The target was the lysozyme inhibitor LprI N-terminal domain-containing protein from Bradyrhizobium.

Target sequence: MRQATSKAGTGSSANRQQVLSLAAGIALLAGVTTAHAQSTGIASCDDFLTKYDACVVSKVPEAQRAMYKTQIDQTRKAWVDMAKNPSTKATMEATCKQTLDATKASLTAYGCSF

Starting binder sequence: NKKKKSKKEQKKILKTIRKLIALLQDLIRLARSREESPRTLRRLAQIIRFWIDQLIEQAPEDDEDLQELIQQFQNVKRELQKALN

Predicted structure:
């Protein structure tokens, strides 16, 4: 926790309890997991989901962010499930490709890059 | 602003709609063969329908290819609902 990491010690994050204070360190948990780990198992699809989330957080107007974040969460859940099933993995991969194309067409106007 | 997309962009939008509709047809096949759970298929179908709807809003309204795709989309939605029941 604060251990080996804190040379200056105000960090902590974690240490104690909470901590968010420190840099995006490991406890960044917050993010950490941002990596939020549910990898689809397909690197290009994971990369797209990361870029989609970054686009929503930084470029999409606040009034629409919750709706897009729900779409991202539902997308990830479906793709993780389908990628684990050998009978559906190819359909999931194709959906990932077409979703990327659709997202580019719709969200590039906000200044997002994919 | 999105109403003035170039002809190249318009063709790409229609192509993407067509491919997303084909993916809904794949979901019908998966539902009928019971190769995936209905809950997962409904979730993916909802995501695909969302993007088709967004792309239709950006496509030229009086395009006859678009009108055919919209009709195909409605048909596929009905068939998928039957397959998931």
């Amino acid at each position: 926790m604060r251990q080996a990491t804190s040379k200056a010690g105000t960090g902590s994050s974690a240490n104690r309890q909470q901590v968010l204070s420190l840099a995006a360190g490991i406890a960044l948990l917050a993010g950490v997991t941002t990596a939020h780990a549910q990898s689809t198992g397909i690197a290009s699809c994971d990369d797209f989901l990361t870029k989609y989330d970054a686009c929503v957080v930084s470029k999409v107007p606040e009034a629409q962010r919750a709706m897009y974040k729900t779409q991202i969460d539902q997308t990830r859940k479906a793709w993780v499930d389908m990628a684990k099933n050998p009978s559906t993995k190819a359909t999931m991969e194709a959906t990932c490709k077409q979703t990327l194309d659709a997202t580019k067409a719709s969200l590039t106007a906000y200044g997002c890059s994919f | 602003n999105k109403k003035k997309k170039s002809k190249k962009e318009q063709k790409k939008i229609l192509k993407t709609i067509r491919k997303l509709i084909a993916l809904l047809q794949d979901l019908i096949r998966l539902a009928r063969s019971r190769e995936e759970s209905p809950r997962t298929l409904r979730r993916l179908a909802q995501i695909i329908r969302f993007w088709i709807d967004q792309l239709i809003e950006q496509a030229p309204e009086d395009d006859e290819d678009l009108q055919e795709l919209i009709q195909q989309f409605q048909n596929v939605k009905r068939e998928l609902q039957k397959a998931l029941n």

All structures, and every gain, loss or lack of change described here, were computed rather than measured.

## Mutant 1

The starting binder, the first parent sequence, received K19A in helix 1 and I47V in helix 2. K19 had rested against target Q98, and I47 against target Q74 and T75. The modelled interaction became much weaker. Both smaller residues kept those partners, but binder E35, E36 and T40 lost their packing against target S87, T88 and M82, respectively. This suggested loosening around the binder's loop, attributable to neither mutation individually.

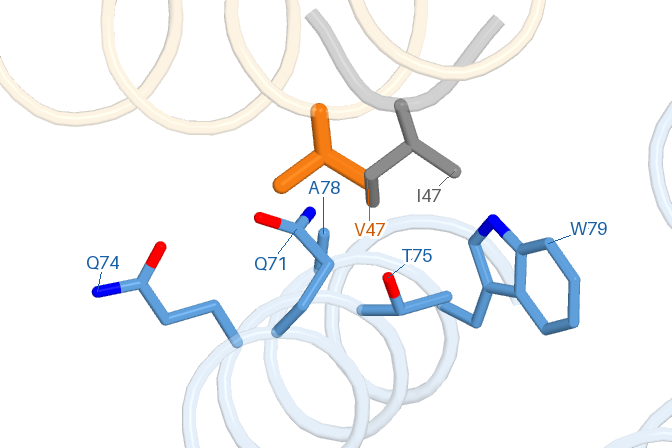
I47V beside target Q74 and T75, with the old side chain gray, the new one orange and target residues blue. The close-ups each come from a single predicted structure, whose polar contacts are dashed; the text goes by what most predictions agree on, which may be fewer bonds.

## Mutant 2

L23I altered a helix 1 leucine lying against target A94, T95 and Q98, while L55Q and Q58L altered helix 2 residues that respectively touched target A102 and hydrogen-bonded to S106. This mutant came out behind in the prediction. I23 kept its partners, Q55 hydrogen-bonded to target S106 and the A102 backbone, and L58 met target A105 and S106. The new bonds may not have repaid the cost of placing a polar amide beside alanine.

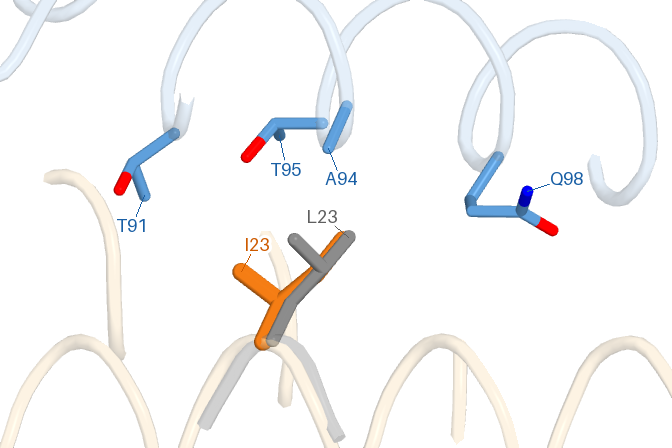
L23I among target T91, A94, T95 and Q98.

## Mutant 3

R43K was paired with I47V in helix 2. R43 had hydrogen-bonded to target Q74 and lain along K77 and A78; I47 had touched target Q74 and T75. A much weaker binder was expected. K43 formed a salt bridge with target D81, but neither new residue reached target Q74. Lysine's compact positive charge may have been poorly suited to the neighbourhood of target K77.

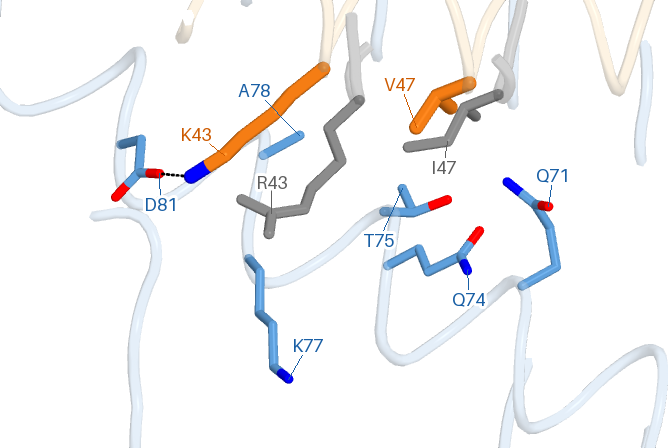
R43K and I47V with target Q74, T75, K77, A78 and D81.

## Mutant 4

T16I changed a helix 1 residue touching target D101 and A102, and E36L a loop residue that hydrogen-bonded to target N85 and touched T88. The modelled interaction weakened. I16 retained both neighbours, while L36 lay against target M82 and T88, and several nearby contacts disappeared. Leucine's side chain cannot hydrogen-bond, making the lost link to target N85 a plausible cause.

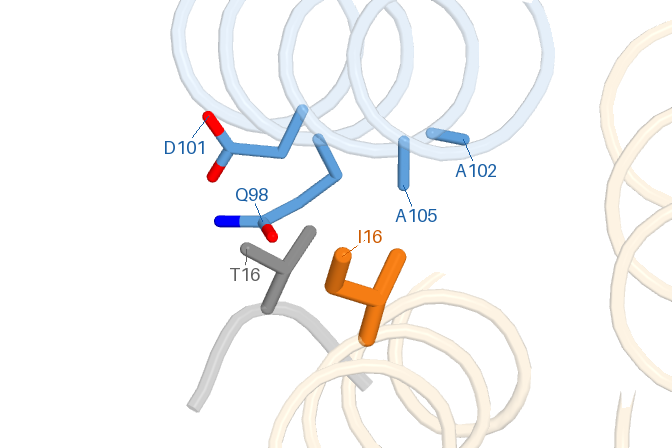
T16I near target Q98, D101, A102 and A105.

## Mutant 5

R43E, L44V and I47V were combined in helix 2. R43 had contacted target Q74, K77 and A78, L44 target A78 and M82, and I47 target Q74 and T75. The combination came out ahead in the prediction and became the parent sequence. E43 formed a salt bridge with target K77, despite sitting near the like-charged D81. V44 kept its partners, and V47 retained only target T75. Charge reversal offered a likely explanation, although L44V could have contributed. I47V, present in two earlier losses, was evidently tolerable in this setting.

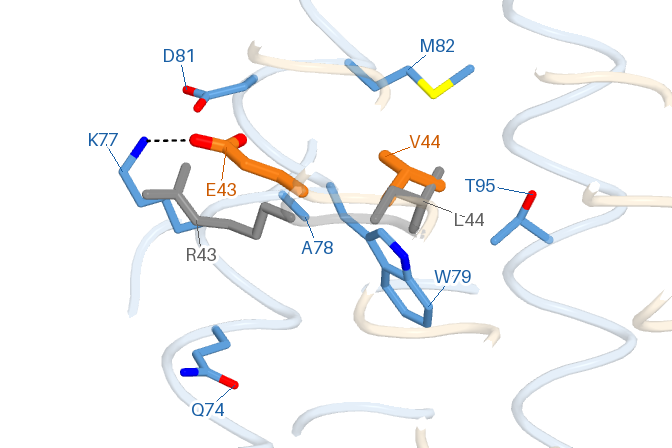
R43E and L44V facing target K77, A78, D81 and M82.

## Mutant 6

D26P and L30Y in helix 1 accompanied L55F. D26 had only grazed target T91, whereas L30 had leaned on target T88 and T91, and L55 on target A102. The prediction placed this mutant far behind. No reliable binding arrangement emerged, so new contacts could not be assigned. Proline may have disrupted the helix, or the aromatic rings may have crowded the interface.

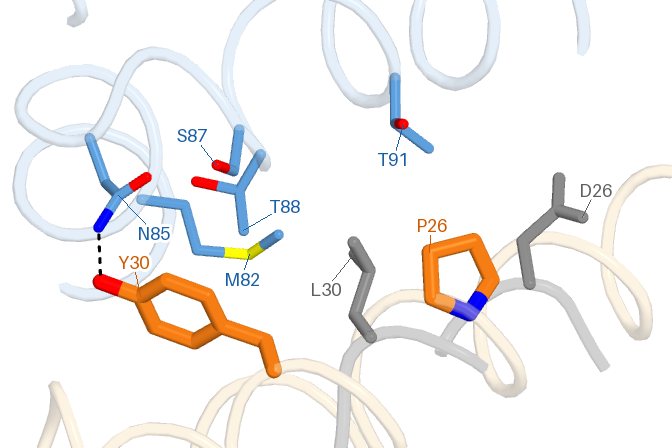
L30Y and D26P near target N85, T88 and T91.

## Mutant 7

L27A shortened a helix 1 leucine in marginal contact with target M82 and T91, and L30F enlarged the one beside target T88 and T91. The modelled interaction was far weaker. Again the binder could not be placed with confidence. Both mutants with a ring at binder position 30 shared this behaviour, suggesting limited room there, though neither isolated that mutation.

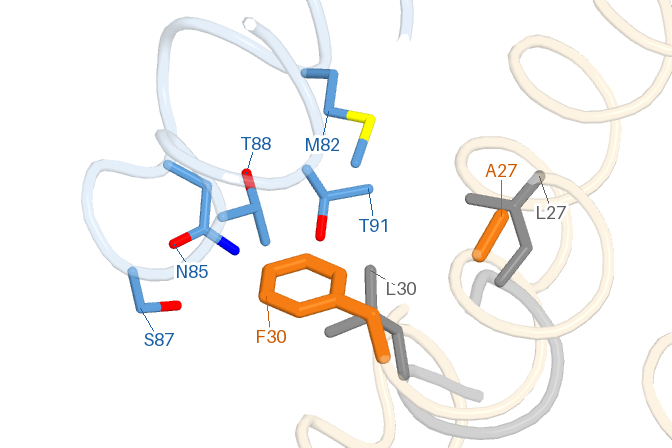
L30F and L27A, laid onto the parent's pose, near target M82, T88 and T91.

## Mutant 8

T16I returned, now with S33N, also in helix 1. In this parent T16 touched only target A102, and S33 had no persistent partner. The mutant was expected to be a stronger binder and became the parent sequence. I16 reached target D101 as well as A102, while N33 stayed unengaged. The larger hydrophobic side chain probably covered this patch better, although an indirect effect of S33N remained possible. The result also cast suspicion on E36L in mutant 4.

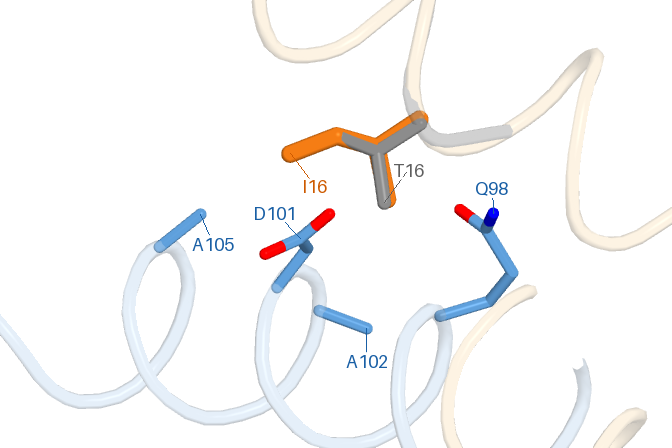
T16I alongside target D101 and A102.

## Mutant 9

E36M was combined with W51H in helix 2. E36 had hydrogen-bonded to target N85, and W51 had spanned target Y52, Q71, A102, T103 and S106. The pair came out behind in the prediction. M36 traded the hydrogen bond for packing against target M82 and T88, and H51 touched only target T99, A102 and T103. The smaller ring apparently could not bridge the target's helices as tryptophan had.

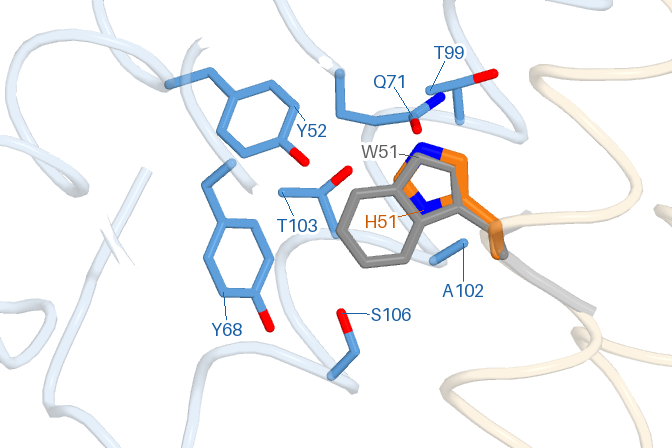
W51H among target Y52, Q71, T99, A102, T103 and S106.

## Mutant 10

E36L and W51Q replaced the same glutamate, bonded to target N85, and the same tryptophan, extending between target Y52 and S106. A weaker binder was predicted. L36 scarcely met the target. Q51 hydrogen-bonded to target T103 and touched A102, but missed Y52, Q71 and S106. These polar bonds seemed insufficient to replace both the broad aromatic surface and the loop's hydrogen bond.

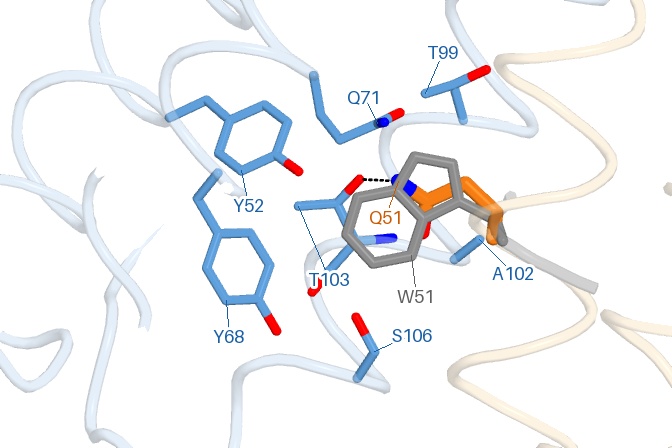
W51Q with target Y52, Q71, A102, T103 and S106.

## Mutant 11

E35D shortened a loop residue whose backbone hydrogen-bonded to target N85, and V47L enlarged the valine against target T75. The modelled interaction weakened greatly. D35 kept the backbone bond and added target S87, and L47 added target W79, but binder E36 lost its bond to target N85. Either mutation may have displaced the loop, though the contacts did not fully explain so large a decline.

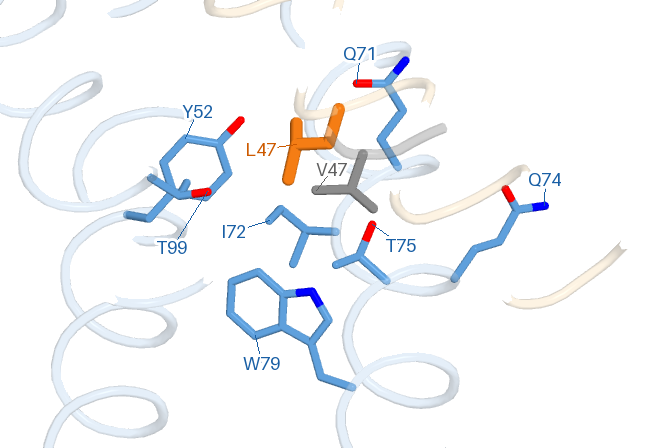
V47L beside target T75 and W79.

## Mutant 12

K19E, E35P and E43L altered, respectively, a contact with target Q98, the residue backbone-bonded to target N85 and the salt-bridge partner of target K77. This mutant fell far behind in the prediction. P35 preserved the backbone bond, but E19 brought negative charge near target D101, and L43 merely rested against target K77 and A78. An added repulsion and a lost attraction probably acted together.

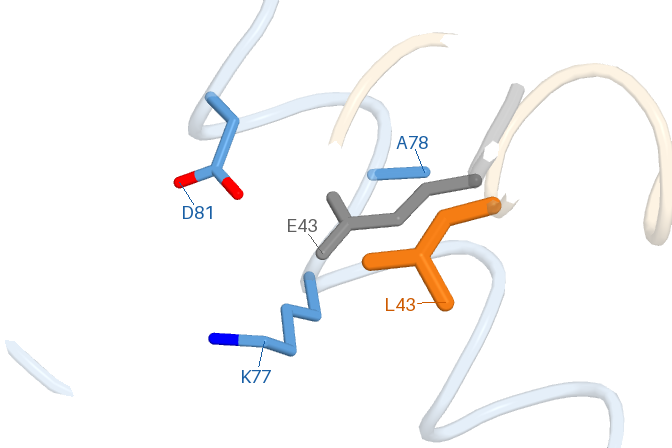
E43L facing target K77, A78 and D81.

## Mutant 13

I16Y and L23H were introduced with E57W in helix 2. I16 had covered target D101 and A102, and L23 target A94, T95 and Q98; E57 had no lasting contact. The result was expected to bind much more weakly. Y16 exchanged target A102 for A105, H23 hydrogen-bonded to target T95 but left Q98, and W57 remained unengaged. The rings may have fitted helix 1's contact surface less well than aliphatic side chains.

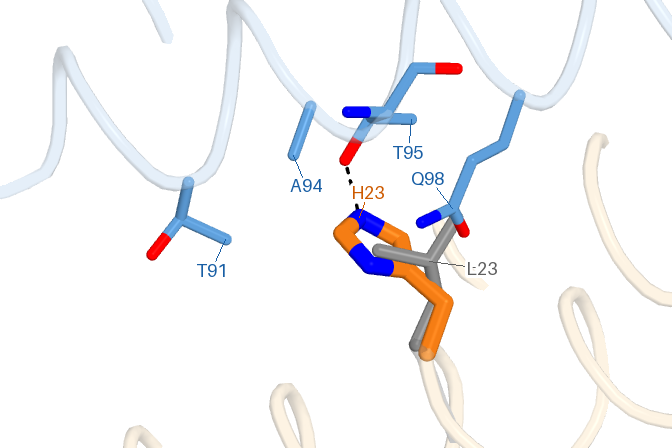
L23H near target A94, T95 and Q98.

## Mutant 14

L23R, L27I and E43S came next. L23 had lain against target A94, T95 and Q98, L27 had brushed target M82 and T91, and E43 had paired with target K77. The modelled interaction was essentially unchanged, and the parent sequence was retained. R23 kept leucine's partners and hydrogen-bonded to target Q98, I27 settled against target M82, and S43 touched only target A78. These gains, with relief of the repulsion from target D81, may have offset the missing salt bridge.

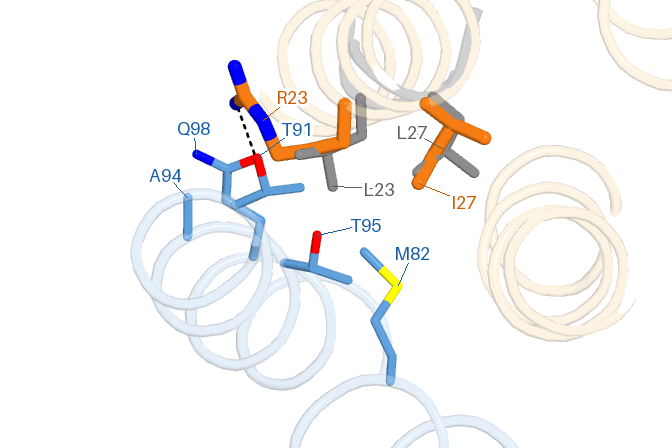
L23R and L27I with target M82, T91, A94, T95 and Q98.

## Mutant 15

L23I, at the contact with target A94, T95 and Q98, was joined by E36R, at the hydrogen bond to target N85. The prediction put this pair far behind. I23 lost target A94, while R36 bonded instead to the target's D81 backbone and touched N85 and T88. Redirection of the loop's hydrogen bond and a poorer fit of the β-branched isoleucine were both plausible causes.

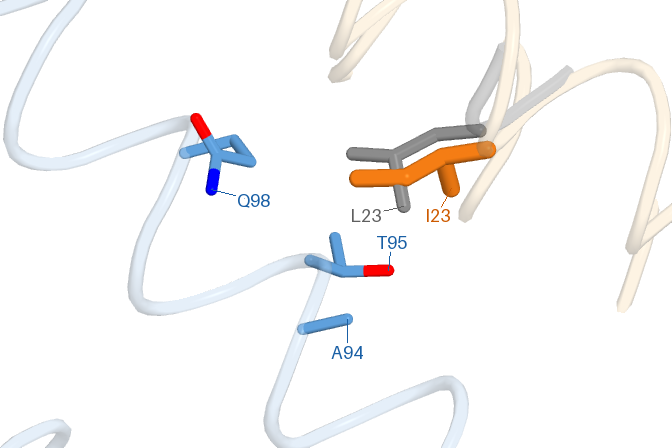
L23I opposite target A94, T95 and Q98.

## Mutant 16

F50M and W51L removed adjacent aromatic rings from helix 2. F50 had covered target M67, Y68 and Q71, and W51 target Y52, Q71, A102, T103 and S106. The modelled interaction became far weaker. M50 held no stable contact, and L51 reached only target T99, A102 and T103. The two rings had probably supplied a broad anchor that smaller hydrophobic residues could not reproduce.

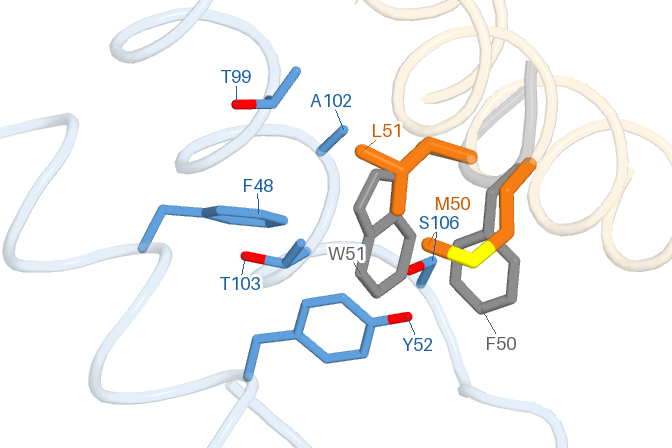
W51L and F50M, with the old binder laid onto the new pose, near target Y52, T99, A102 and T103.

## Mutant 17

L23Y replaced the leucine against target A94, T95 and Q98, and E36M the glutamate bonded to target N85. This mutant was expected to be a weaker binder. Y23 kept its neighbours and added hydrogen bonds to target T95, whereas M36 only skimmed target T91. As with the other replacements of E36, losing the bond to target N85 may have outweighed any gain.

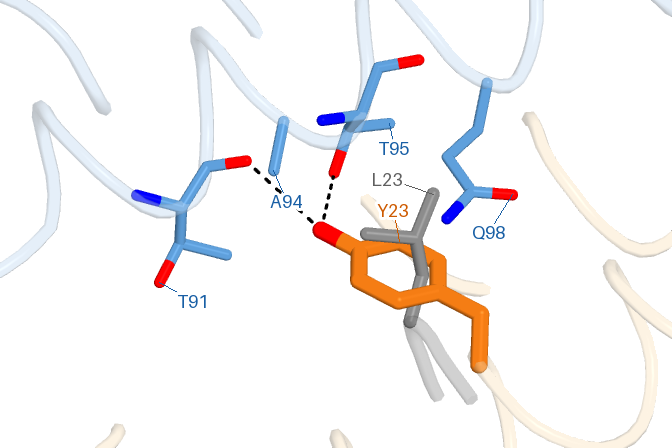
L23Y among target T91, A94, T95 and Q98.

## Mutant 18

E43M changed the salt-bridge partner of target K77, and L55W the leucine against target A102 and S106. Together they came out far behind in the prediction. M43 touched target K77 and A78 without pairing charges. W55 added target A105 and bonded to the A102 backbone, but binder Q58 lost its hydrogen bonds to target S106. Since mutant 14 had tolerated losing the salt bridge, crowding by tryptophan seemed a likely contributor.

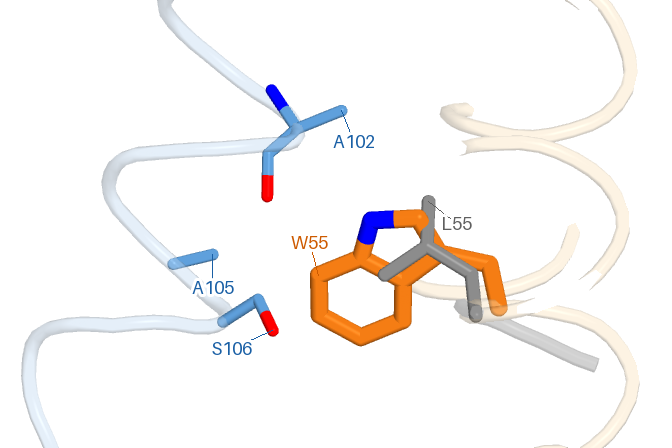
L55W beside target A102, A105 and S106.

## The resulting design

Mutant 8 was the best design overall. It carried T16I, S33N, R43E, L44V and I47V, had a confidently modelled interface, and was expected to bind more strongly than the starting binder.

Final binder sequence: NKKKKSKKEQKKILKIIRKLIALLQDLIRLARNREESPRTLREVAQVIRFWIDQLIEQAPEDDEDLQELIQQFQNVKRELQKALN

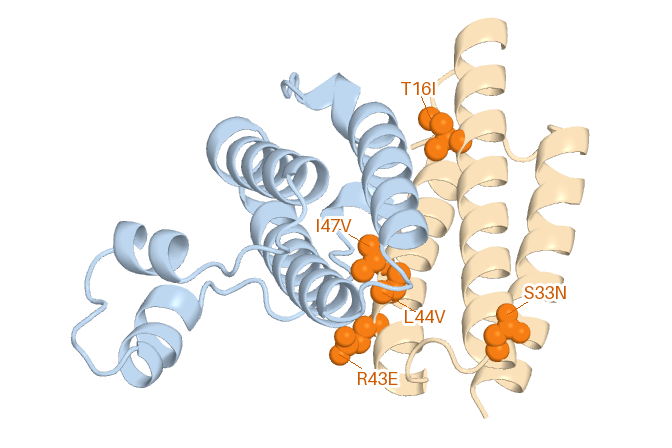
The final complex, with the target pale blue, the binder pale orange and side chains differing from the start as orange spheres.

Because mutations always came in groups, preferences at single positions remained inferences. On binder helix 2, the predictions favored large aromatics: F50 against target M67, Y68 and Q71, and W51 reaching from target Y52 to S106. They also favored a moderately sized L55 beside a hydrogen-bonding Q58, and valines at 44 and 47 together with E43 opposite target K77, although that salt bridge appeared replaceable given gains elsewhere. In the loop, they favored hydrogen bonds to target N85 from the E35 backbone and the E36 side chain.

On helix 1, the predictions favored aliphatic I16, L20, L23 and L30, with K19, along the target surface from T91 to A102; arginine was tolerated at 23 in one combination. They disfavored mutants with rings at binder positions 16, 23, 30 or 55, proline within helix 1, alanine or glutamate at 19, a replacement for E36, or a smaller residue at 51.